The target is a carrier domain-containing protein from Alphaproteobacteria.

Target sequence: MRRAAVQRIAPRNGPRSRAGSVSPLDGGIFVTDNAQDIAKLKEEIIEVIASEGMVDRSKVTPDATIESLDLKSVDIVMILTALEEKFNVYIPMDGSLQEAKTVESLIDAIAEHIQKERETQ

Starting nanobody (VHH) binder, numbered sequentially along the chain: EVQLVESGGGLVKPGGSLRLSCAASGFTGPSLGEAWFRQAPGKEREFVSKIEDDGSIKYADSVKGRFTISRDNAKNSLYLQMNSLRAEDTAVYYCARVELVRGRWNLIWGQGTLVTVSS

Structure prediction before any mutation:
């Protein structure tokens, strides 16, 4: 069992896109695929929030708040840990992540961070 | 520097009981929340139970009604009373504590204690 706060980053097949079809961010032709990828990513983040926070998935709406879902420090850390394991990334709790008050804000910040990690790998 | 040490694991027959303890030391403030997790051989770690700083408690469905989490602040200890144990409860049990480290909530983990439920 790994200790908390120890981040294991092990790119399974090196610093390339998982889809093998990516190449398009520099041309703008990837906009439709990128938008679909972001929407799928946000849906996966929502699923983790519901499961790790032990809340009904139907209550995890964009206007919900951390407080309205009764998400506390243990829940938040479990959610982040699960996301780090699922997406093989490190998620720093700085700036917008630490200040997020709504589910939408939290999801956006996490998704943006994961996208940046994919681009720099 | 926070350290967590679990104890109380062992071999027990199905239907038996065990009480796990987790002693915390080196902490720099009040607990922000504590939890038990477990990891069975060849499986991913799973949540068992948590207790938040306001005293609110949750359990995984698989243990609800059989396990009881509690905390003794005077002894800086977290407990898990496990009753009606089943073979599927066999796992290494870990306690975890939320600490604030450089503005980020982090889980600090213990080393684990093995619980084996077998005839």
């Amino acid at each position: 069992m790994r200790r908390a706060a120890v981040q294991r980053i092990a790119p399974r097949n090196g610093p390339r896109s998982r889809a093998g079809s990516v190449s398009p961010l520099d041309g703008g032709i990837f906009v439709t695929d990128n938008a679909q990828d972001i929407a799928k990513l946000k849906e996966e983040i929502i699923e983790v929030i519901a499961s790790e926070g032990m809340v009904d998935r139907s209550k995890v709406t964009p206007d919900a708040t951390i407080e309205s879902l009764d998400l506390k420090s243990v829940d938040i850390v479990m959610i982040l840990t699960a996301l780090e394991e699922k997406f093989n990334v490190y998620i720093p709790m700085d700036g917008s992540l630490q200040e997020a008050k709504t589910v939408e804000s939290l999801i956006d910040a996490i998704a943006e961070h994961i996208q940046k990690e994919r681009e720099t790998q | 520097e926070v350290q967590l040490v679990e104890s109380g694991g062992g071999l027990v027959k199905p239907g038996g009981s065990l009480r796990l303890s987790c002693a915390a030391s080196g902490f720099t403030g009040p607990s922000l929340g504590e939890a038990w997790f477990r990891q069975a051989p060849g499986k991913e770690r799973e949540f068992v139970s948590k207790i938040e700083d306001d005293g609110s408690i949750k359990y995984a469905d698989s243990v609800k009604g059989r396990f009881t989490i509690s905390r003794d602040n005077a002894k800086n200890s977290l407990y898990l009373q496990m009753n009606s144990l089943r073979a599927e409860d066999t796992a290494v049990y870990y306690c975890a504590r939320v600490e604030l480290v450089r503005g980020r909530w982090n889980l600090i983990w213990g080393q684990g204690t093995l619980v084996t439920v077998s005839s």

All structures and effects on binding described here are predictions from evaluating modelled interfaces, and none is measured.

The first step makes the replacement G33S in the binder's CDR1, where the glycine only grazes target S73 and V74. Predicted affinity decreases sharply, and the starting design remains the incumbent, the best design so far. The variant cannot be placed reliably on the target. There may be too little room for a side chain here, or the loop may need glycine's flexibility.

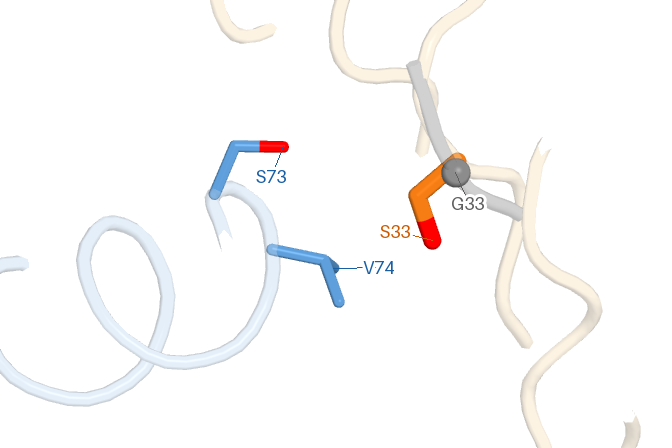
G33S beside target S73 and V74, with the old side chain gray, the new one orange and target residues blue. Here and below, any dashes link polar atoms that lie close in one sampled model; only those that persist from model to model count as bonds in the text.

The next step combines R104E and L107Y in CDR3. Binder R104 forms a salt bridge with target E84 and rests against target M93, while binder L107 contacts target V77. The pair ranks far lower and yields no dependable binding geometry. Charge repulsion from E84 and crowding by the tyrosine are both plausible, but their effects cannot be separated.

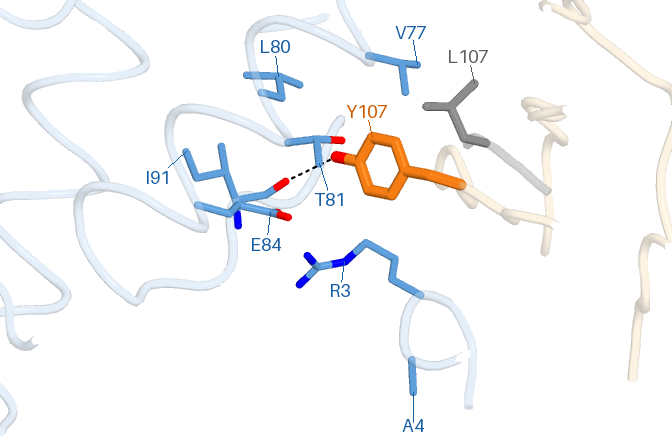
L107Y with nearby target residues, including V77, L80, T81 and E84.

E52H replaces a CDR2 glutamate that lies against target K72 and V74, close to the like charge of target D75. Predicted affinity increases, and this variant becomes the incumbent. The binder shifts, with H52 still touching K72. Binder K50 now packs against D75, and binder K58 and W105 gain hydrogen bonds to the backbones of target D70 and M93, respectively. The benefit may come from relieved repulsion, these new contacts, or both.

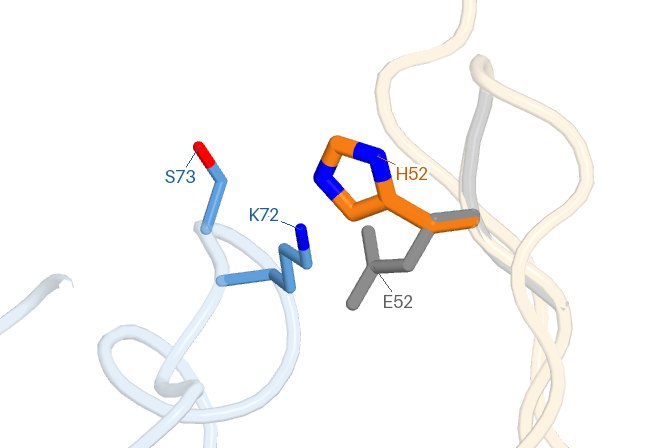
E52H near target K72 and S73, with the old binder overlaid on the new pose.

R102Y alters a CDR3 arginine that has no persistent contact with the target. The ranking is essentially unchanged, so the incumbent stays. The tyrosine finds no stable partner either, suggesting that this side chain contributes little to the interface.

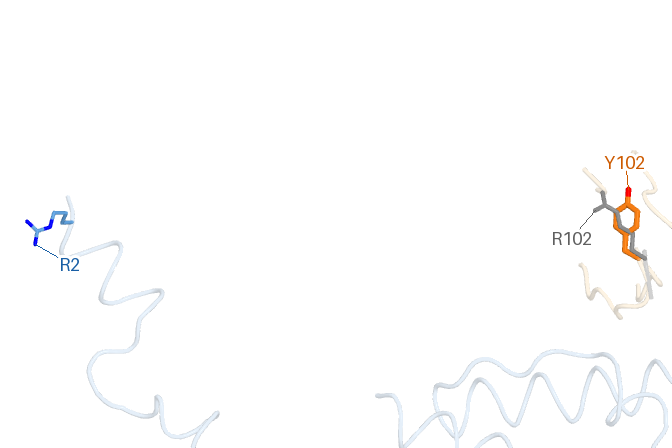
R102Y shown with target R2.

L107K puts a charge in place of a binder leucine that now contacts target V77, M78 and T81. The predicted effect is neutral, and leucine is retained. In a shifted pose, the lysine lies against target V77 and M93, hydrogen-bonds to T81 and forms a salt bridge with target E84. These polar gains may only repay the cost of drawing a charged group out of water.

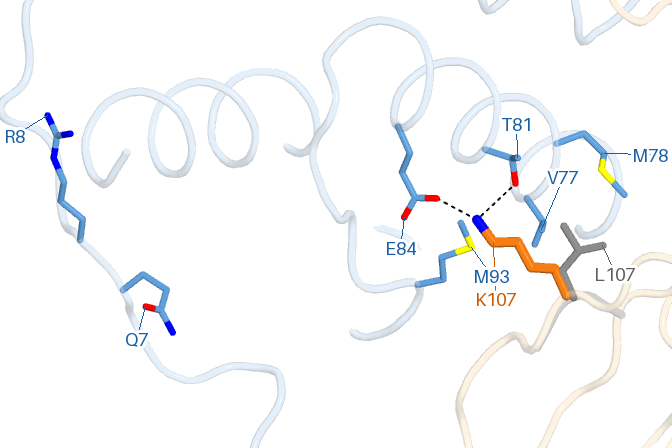
L107K among target residues including V77, T81, E84 and M93.

In CDR1, S31L enlarges a serine that makes no lasting target contact. The variant ranks lower than the incumbent. Leucine also stays unengaged, but the binder moves: its K58 loses the hydrogen bond to target D70, and its L107 leaves target M78 and T81. The cost therefore appears to be indirect.

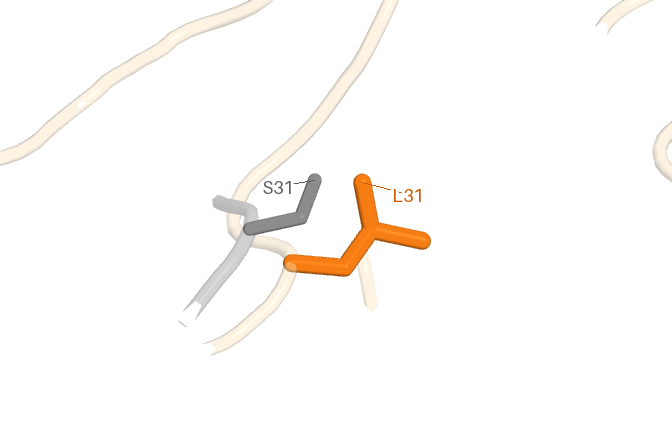
S31L, with the old binder overlaid on the new pose and no target residue close enough to draw.

Y59F in CDR2 is then paired with R104L in CDR3. Binder Y59 has no regular partner, whereas R104 now hydrogen-bonds to target Y90 and forms a salt bridge with target D94. The predicted effect is negative. F59 brushes target M54, L104 keeps only packing against D94, and binder W109 loses target M78. The missing polar contacts may matter, although neither replacement is tested alone.

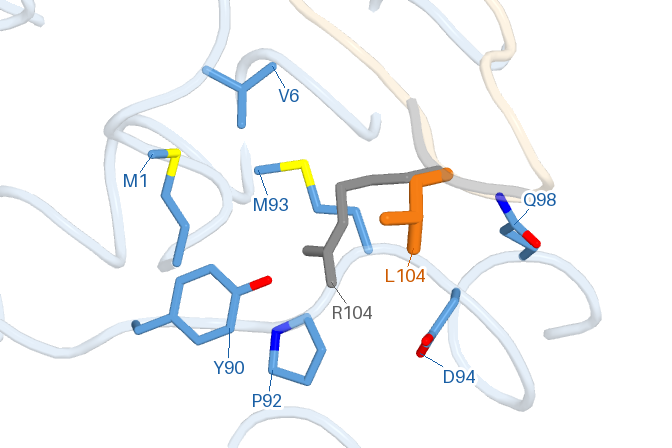
R104L with target residues including Y90, M93, D94 and Q98.

Another step joins A35Y in CDR1 with D54Q in CDR2. The alanine has no consistent target contact, and the aspartate forms a salt bridge with target K72. Predicted affinity decreases greatly, and no credible pose emerges. Glutamine cannot preserve the charge pair, and tyrosine may be too large for the alanine's space; either could be responsible.

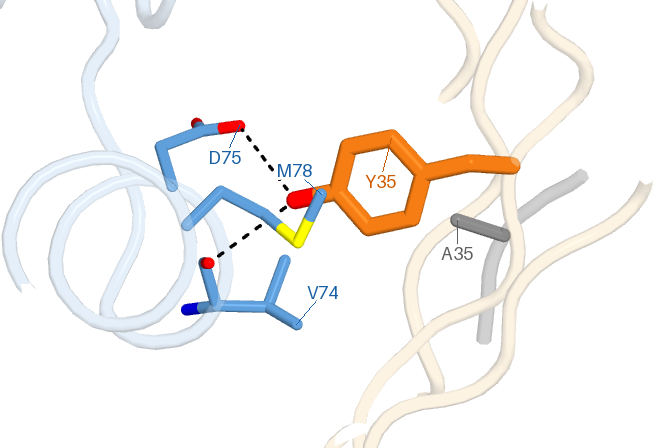
A35Y beside target V74, D75 and M78.

Y59N and G103Y together change the unengaged CDR2 tyrosine and a CDR3 glycine whose backbone hydrogen-bonds to target Q98. This variant ranks far lower. N59 remains without a partner, and Y103 makes a backbone hydrogen bond with target G95 instead. As the pose shifts, binder K50 loses its packing against target D75, and binder W105 leaves target S73. A reshaped CDR3 could explain this, though position 59 may contribute.

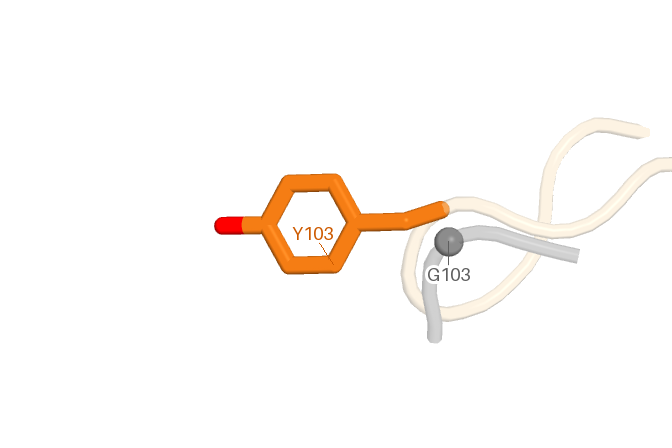
G103Y, with no target residue near enough to be drawn.

G103N changes the same glycine alone, again at the backbone link to target Q98. Predicted affinity decreases. Asparagine preserves that link, but binder K58 loses its hydrogen bond to target D70. The local contacts do not explain the result; glycine may permit a loop shape that other residues adopt less easily.

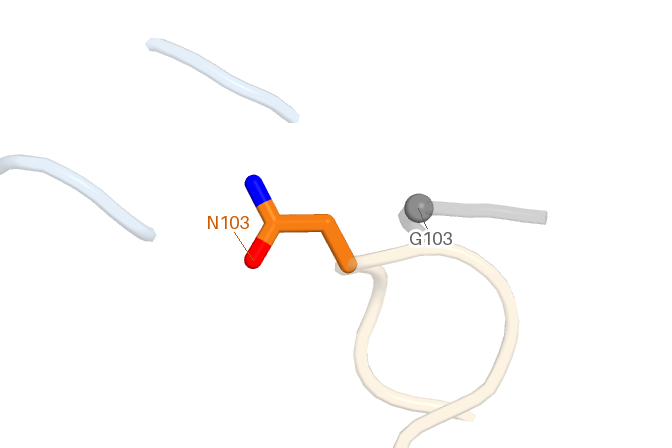
G103N in the binder's CDR3, with no target residue in drawing range.

L32F is next combined with G103S. Binder L32 sits against target S73, and G103 holds its backbone bond to target Q98. The predicted effect is strongly negative. In an altered pose, F32 and S103 only skim target V74 and D94, respectively, while binder W105 loses target I76 and binder W109 loses target M78. Added bulk in either loop may unseat this hydrophobic packing.

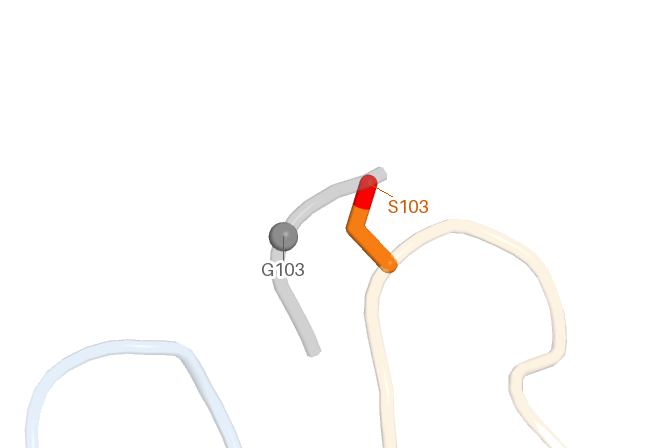
G103S, shown without target residues because none is close enough.

K58T shortens a CDR2 lysine that hydrogen-bonds to the backbone of target D70 and forms a salt bridge with target D75. The design ranks far below the incumbent. Threonine contacts target M54 but makes neither polar interaction. The binder also shifts, losing the packing of its K50 against D75 and the backbone bond from its W105 to target M93. Lysine's reach and charge probably both help here.

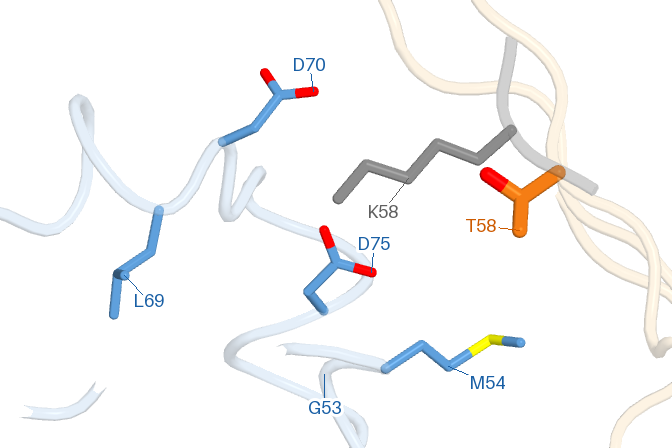
K58T with target residues including M54, D70 and D75.

S31V places a branched side chain at the CDR1 serine, which still has no stable target partner. The predicted effect is positive, and the variant becomes the incumbent, carrying V31 and H52. Valine makes no persistent contact, and binder L32 and K50 lose packing against target S73 and D75, respectively. The contacts do not explain the gain. Valine, which branches closer to the backbone than leucine, may favor a more suitable loop shape.

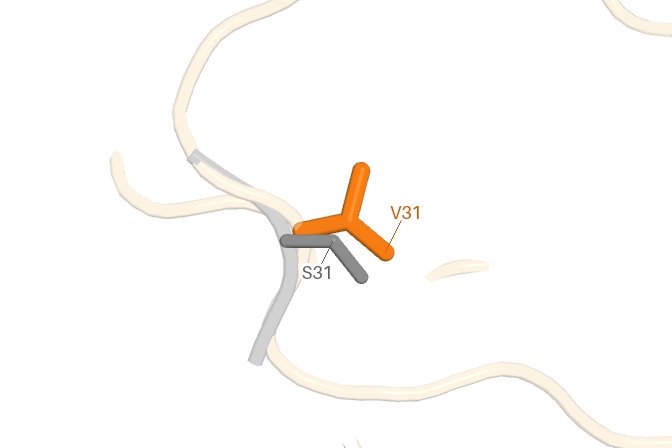
S31V in the binder's CDR1, with no target residue near enough to show.

H52E, restoring the starting glutamate, is made together with R104I. Binder H52 contacts target K72 and V74; binder R104 touches target M93, hydrogen-bonds to target Y90 and pairs with the charge of target D94. Predicted affinity increases, and both replacements pass into the incumbent. In the shifted pose, E52 keeps the histidine's contacts and hydrogen-bonds to the side chain of target S73 and the backbones of S73 and V74, though it is again near target D75. I104 only grazes target M93, D94 and Q98. Binder L32 gains a backbone bond to S73, binder A35 and K50 meet V74, and binder L107 leaves target M78 and T81. Glutamate's hydrogen bonds, absent in the starting pose, may now outweigh the repulsion, but neither replacement can be credited alone.

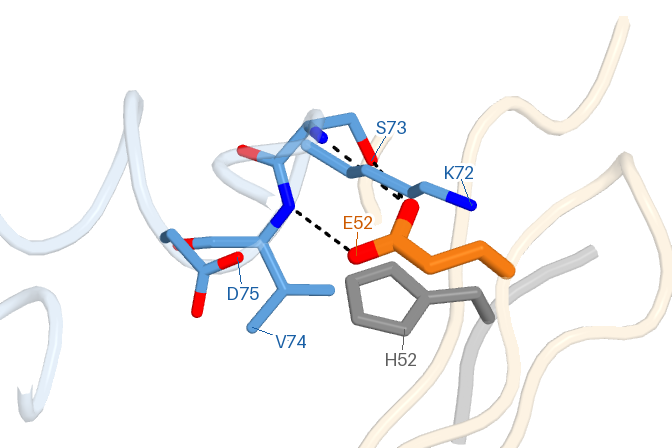
H52E beside target K72, S73, V74 and D75.

L32I and E34L both alter CDR1, where L32 contacts target S73 through packing and a backbone hydrogen bond, and E34 lightly touches target V74. The pair ranks lower. The new residues keep these contacts, but the binder moves and its V98 loses S73. A change in how the loop sits is a possible cause.

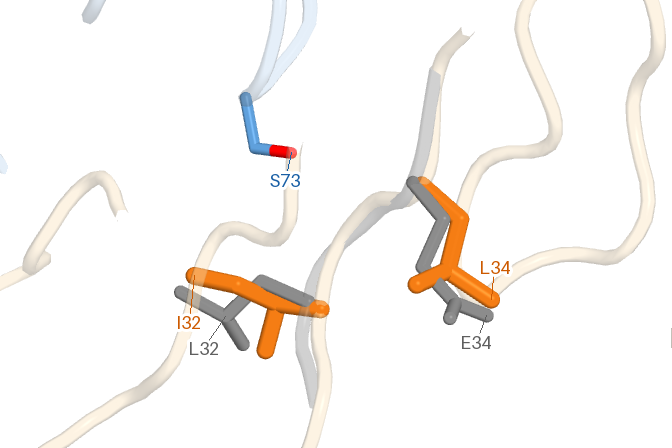
L32I and E34L near target S73, with the old binder overlaid on the new pose.

K58F introduces an aromatic ring at the binder lysine, which now rests against target M54. Predicted affinity decreases steeply. Phenylalanine finds no lasting contact, binder E52 loses its bonds to the backbones of target S73 and V74, and binder S56 loses its bond to target K72. Together with K58T, this suggests that lysine helps to position CDR2.

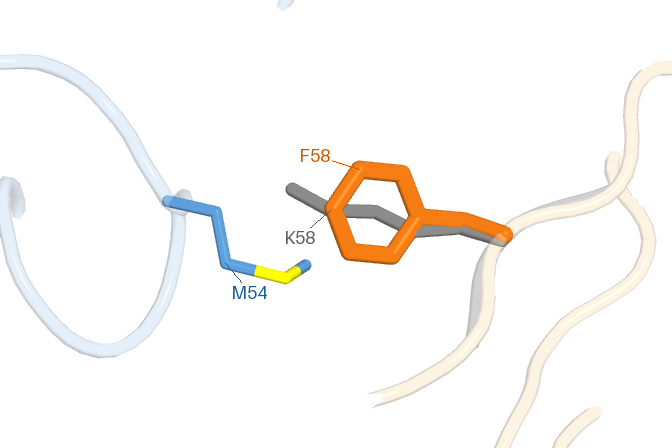
K58F near target M54, with the old binder overlaid on the new pose.

E52T and L107Q replace the binder glutamate that hydrogen-bonds to target S73 and V74 and the leucine that covers target V77. The predicted effect is large and negative, with no trustworthy placement of the binder. Threonine may be too short to sustain those bonds, and glutamine may be too polar for the valine surface.

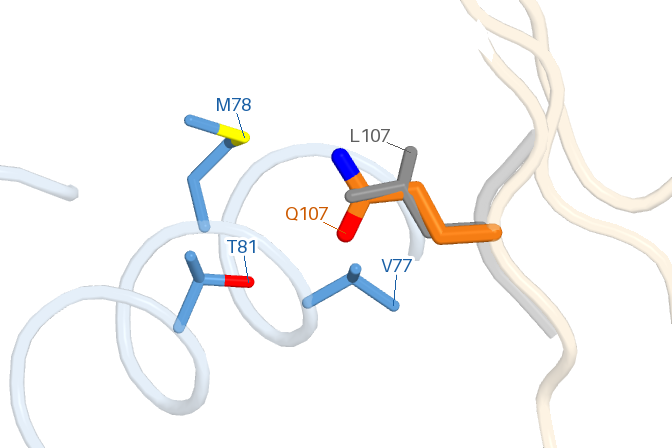
L107Q with target V77, M78 and T81, with the variant overlaid on the earlier design's pose.

The best design overall differs from the start by S31V and R104I, with position 52 back at glutamate. It ranks far higher than the start, and its predicted interface is moderately confident.

Final sequence: EVQLVESGGGLVKPGGSLRLSCAASGFTGPVLGEAWFRQAPGKEREFVSKIEDDGSIKYADSVKGRFTISRDNAKNSLYLQMNSLRAEDTAVYYCARVELVRGIWNLIWGQGTLVTVSS

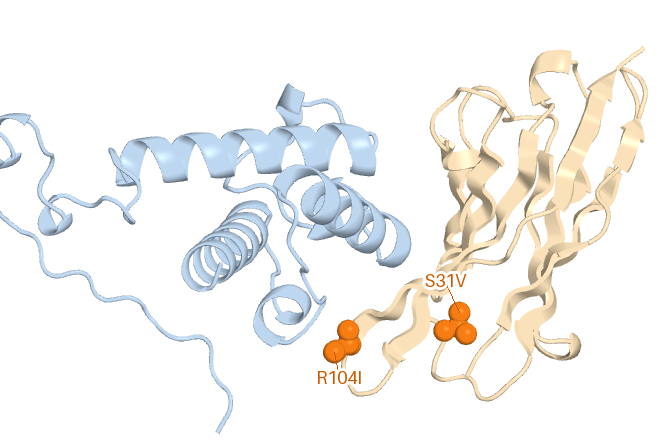
The whole final complex, with the target pale blue, the binder pale orange and the S31V and R104I side chains as orange spheres.

The predictions favor a binder that covers the target's S73 to M78 helix with nonpolar side chains: binder A35 on V74, V98 on V74 and V77, L107 on V77, and F37 and W109 on M78. Binder W105 bridges that helix to target M93 and Q98, while binder F47 and K58 meet target M54. Polar contacts surround this patch. Binder D54 and S56 engage target K72, binder K50 pairs with target D75, and binder E52 and the backbones of L32 and G33 hydrogen-bond to target S73.

Within the binder, the predictions also favor glycine at 33 and 103, lysine at 58, and valine over serine or leucine at 31. Position 52 appears to depend on context, with histidine preferred in the starting design and glutamate serving well alongside V31 and I104. Tyrosine at 102 and lysine at 107 are tolerated. The clearest changes to avoid are adding side chains to the two glycines and replacing K58. Bulk at 35, loss of the acid at 54 and an acid at 104 also warrant caution, although each is seen only in a paired replacement.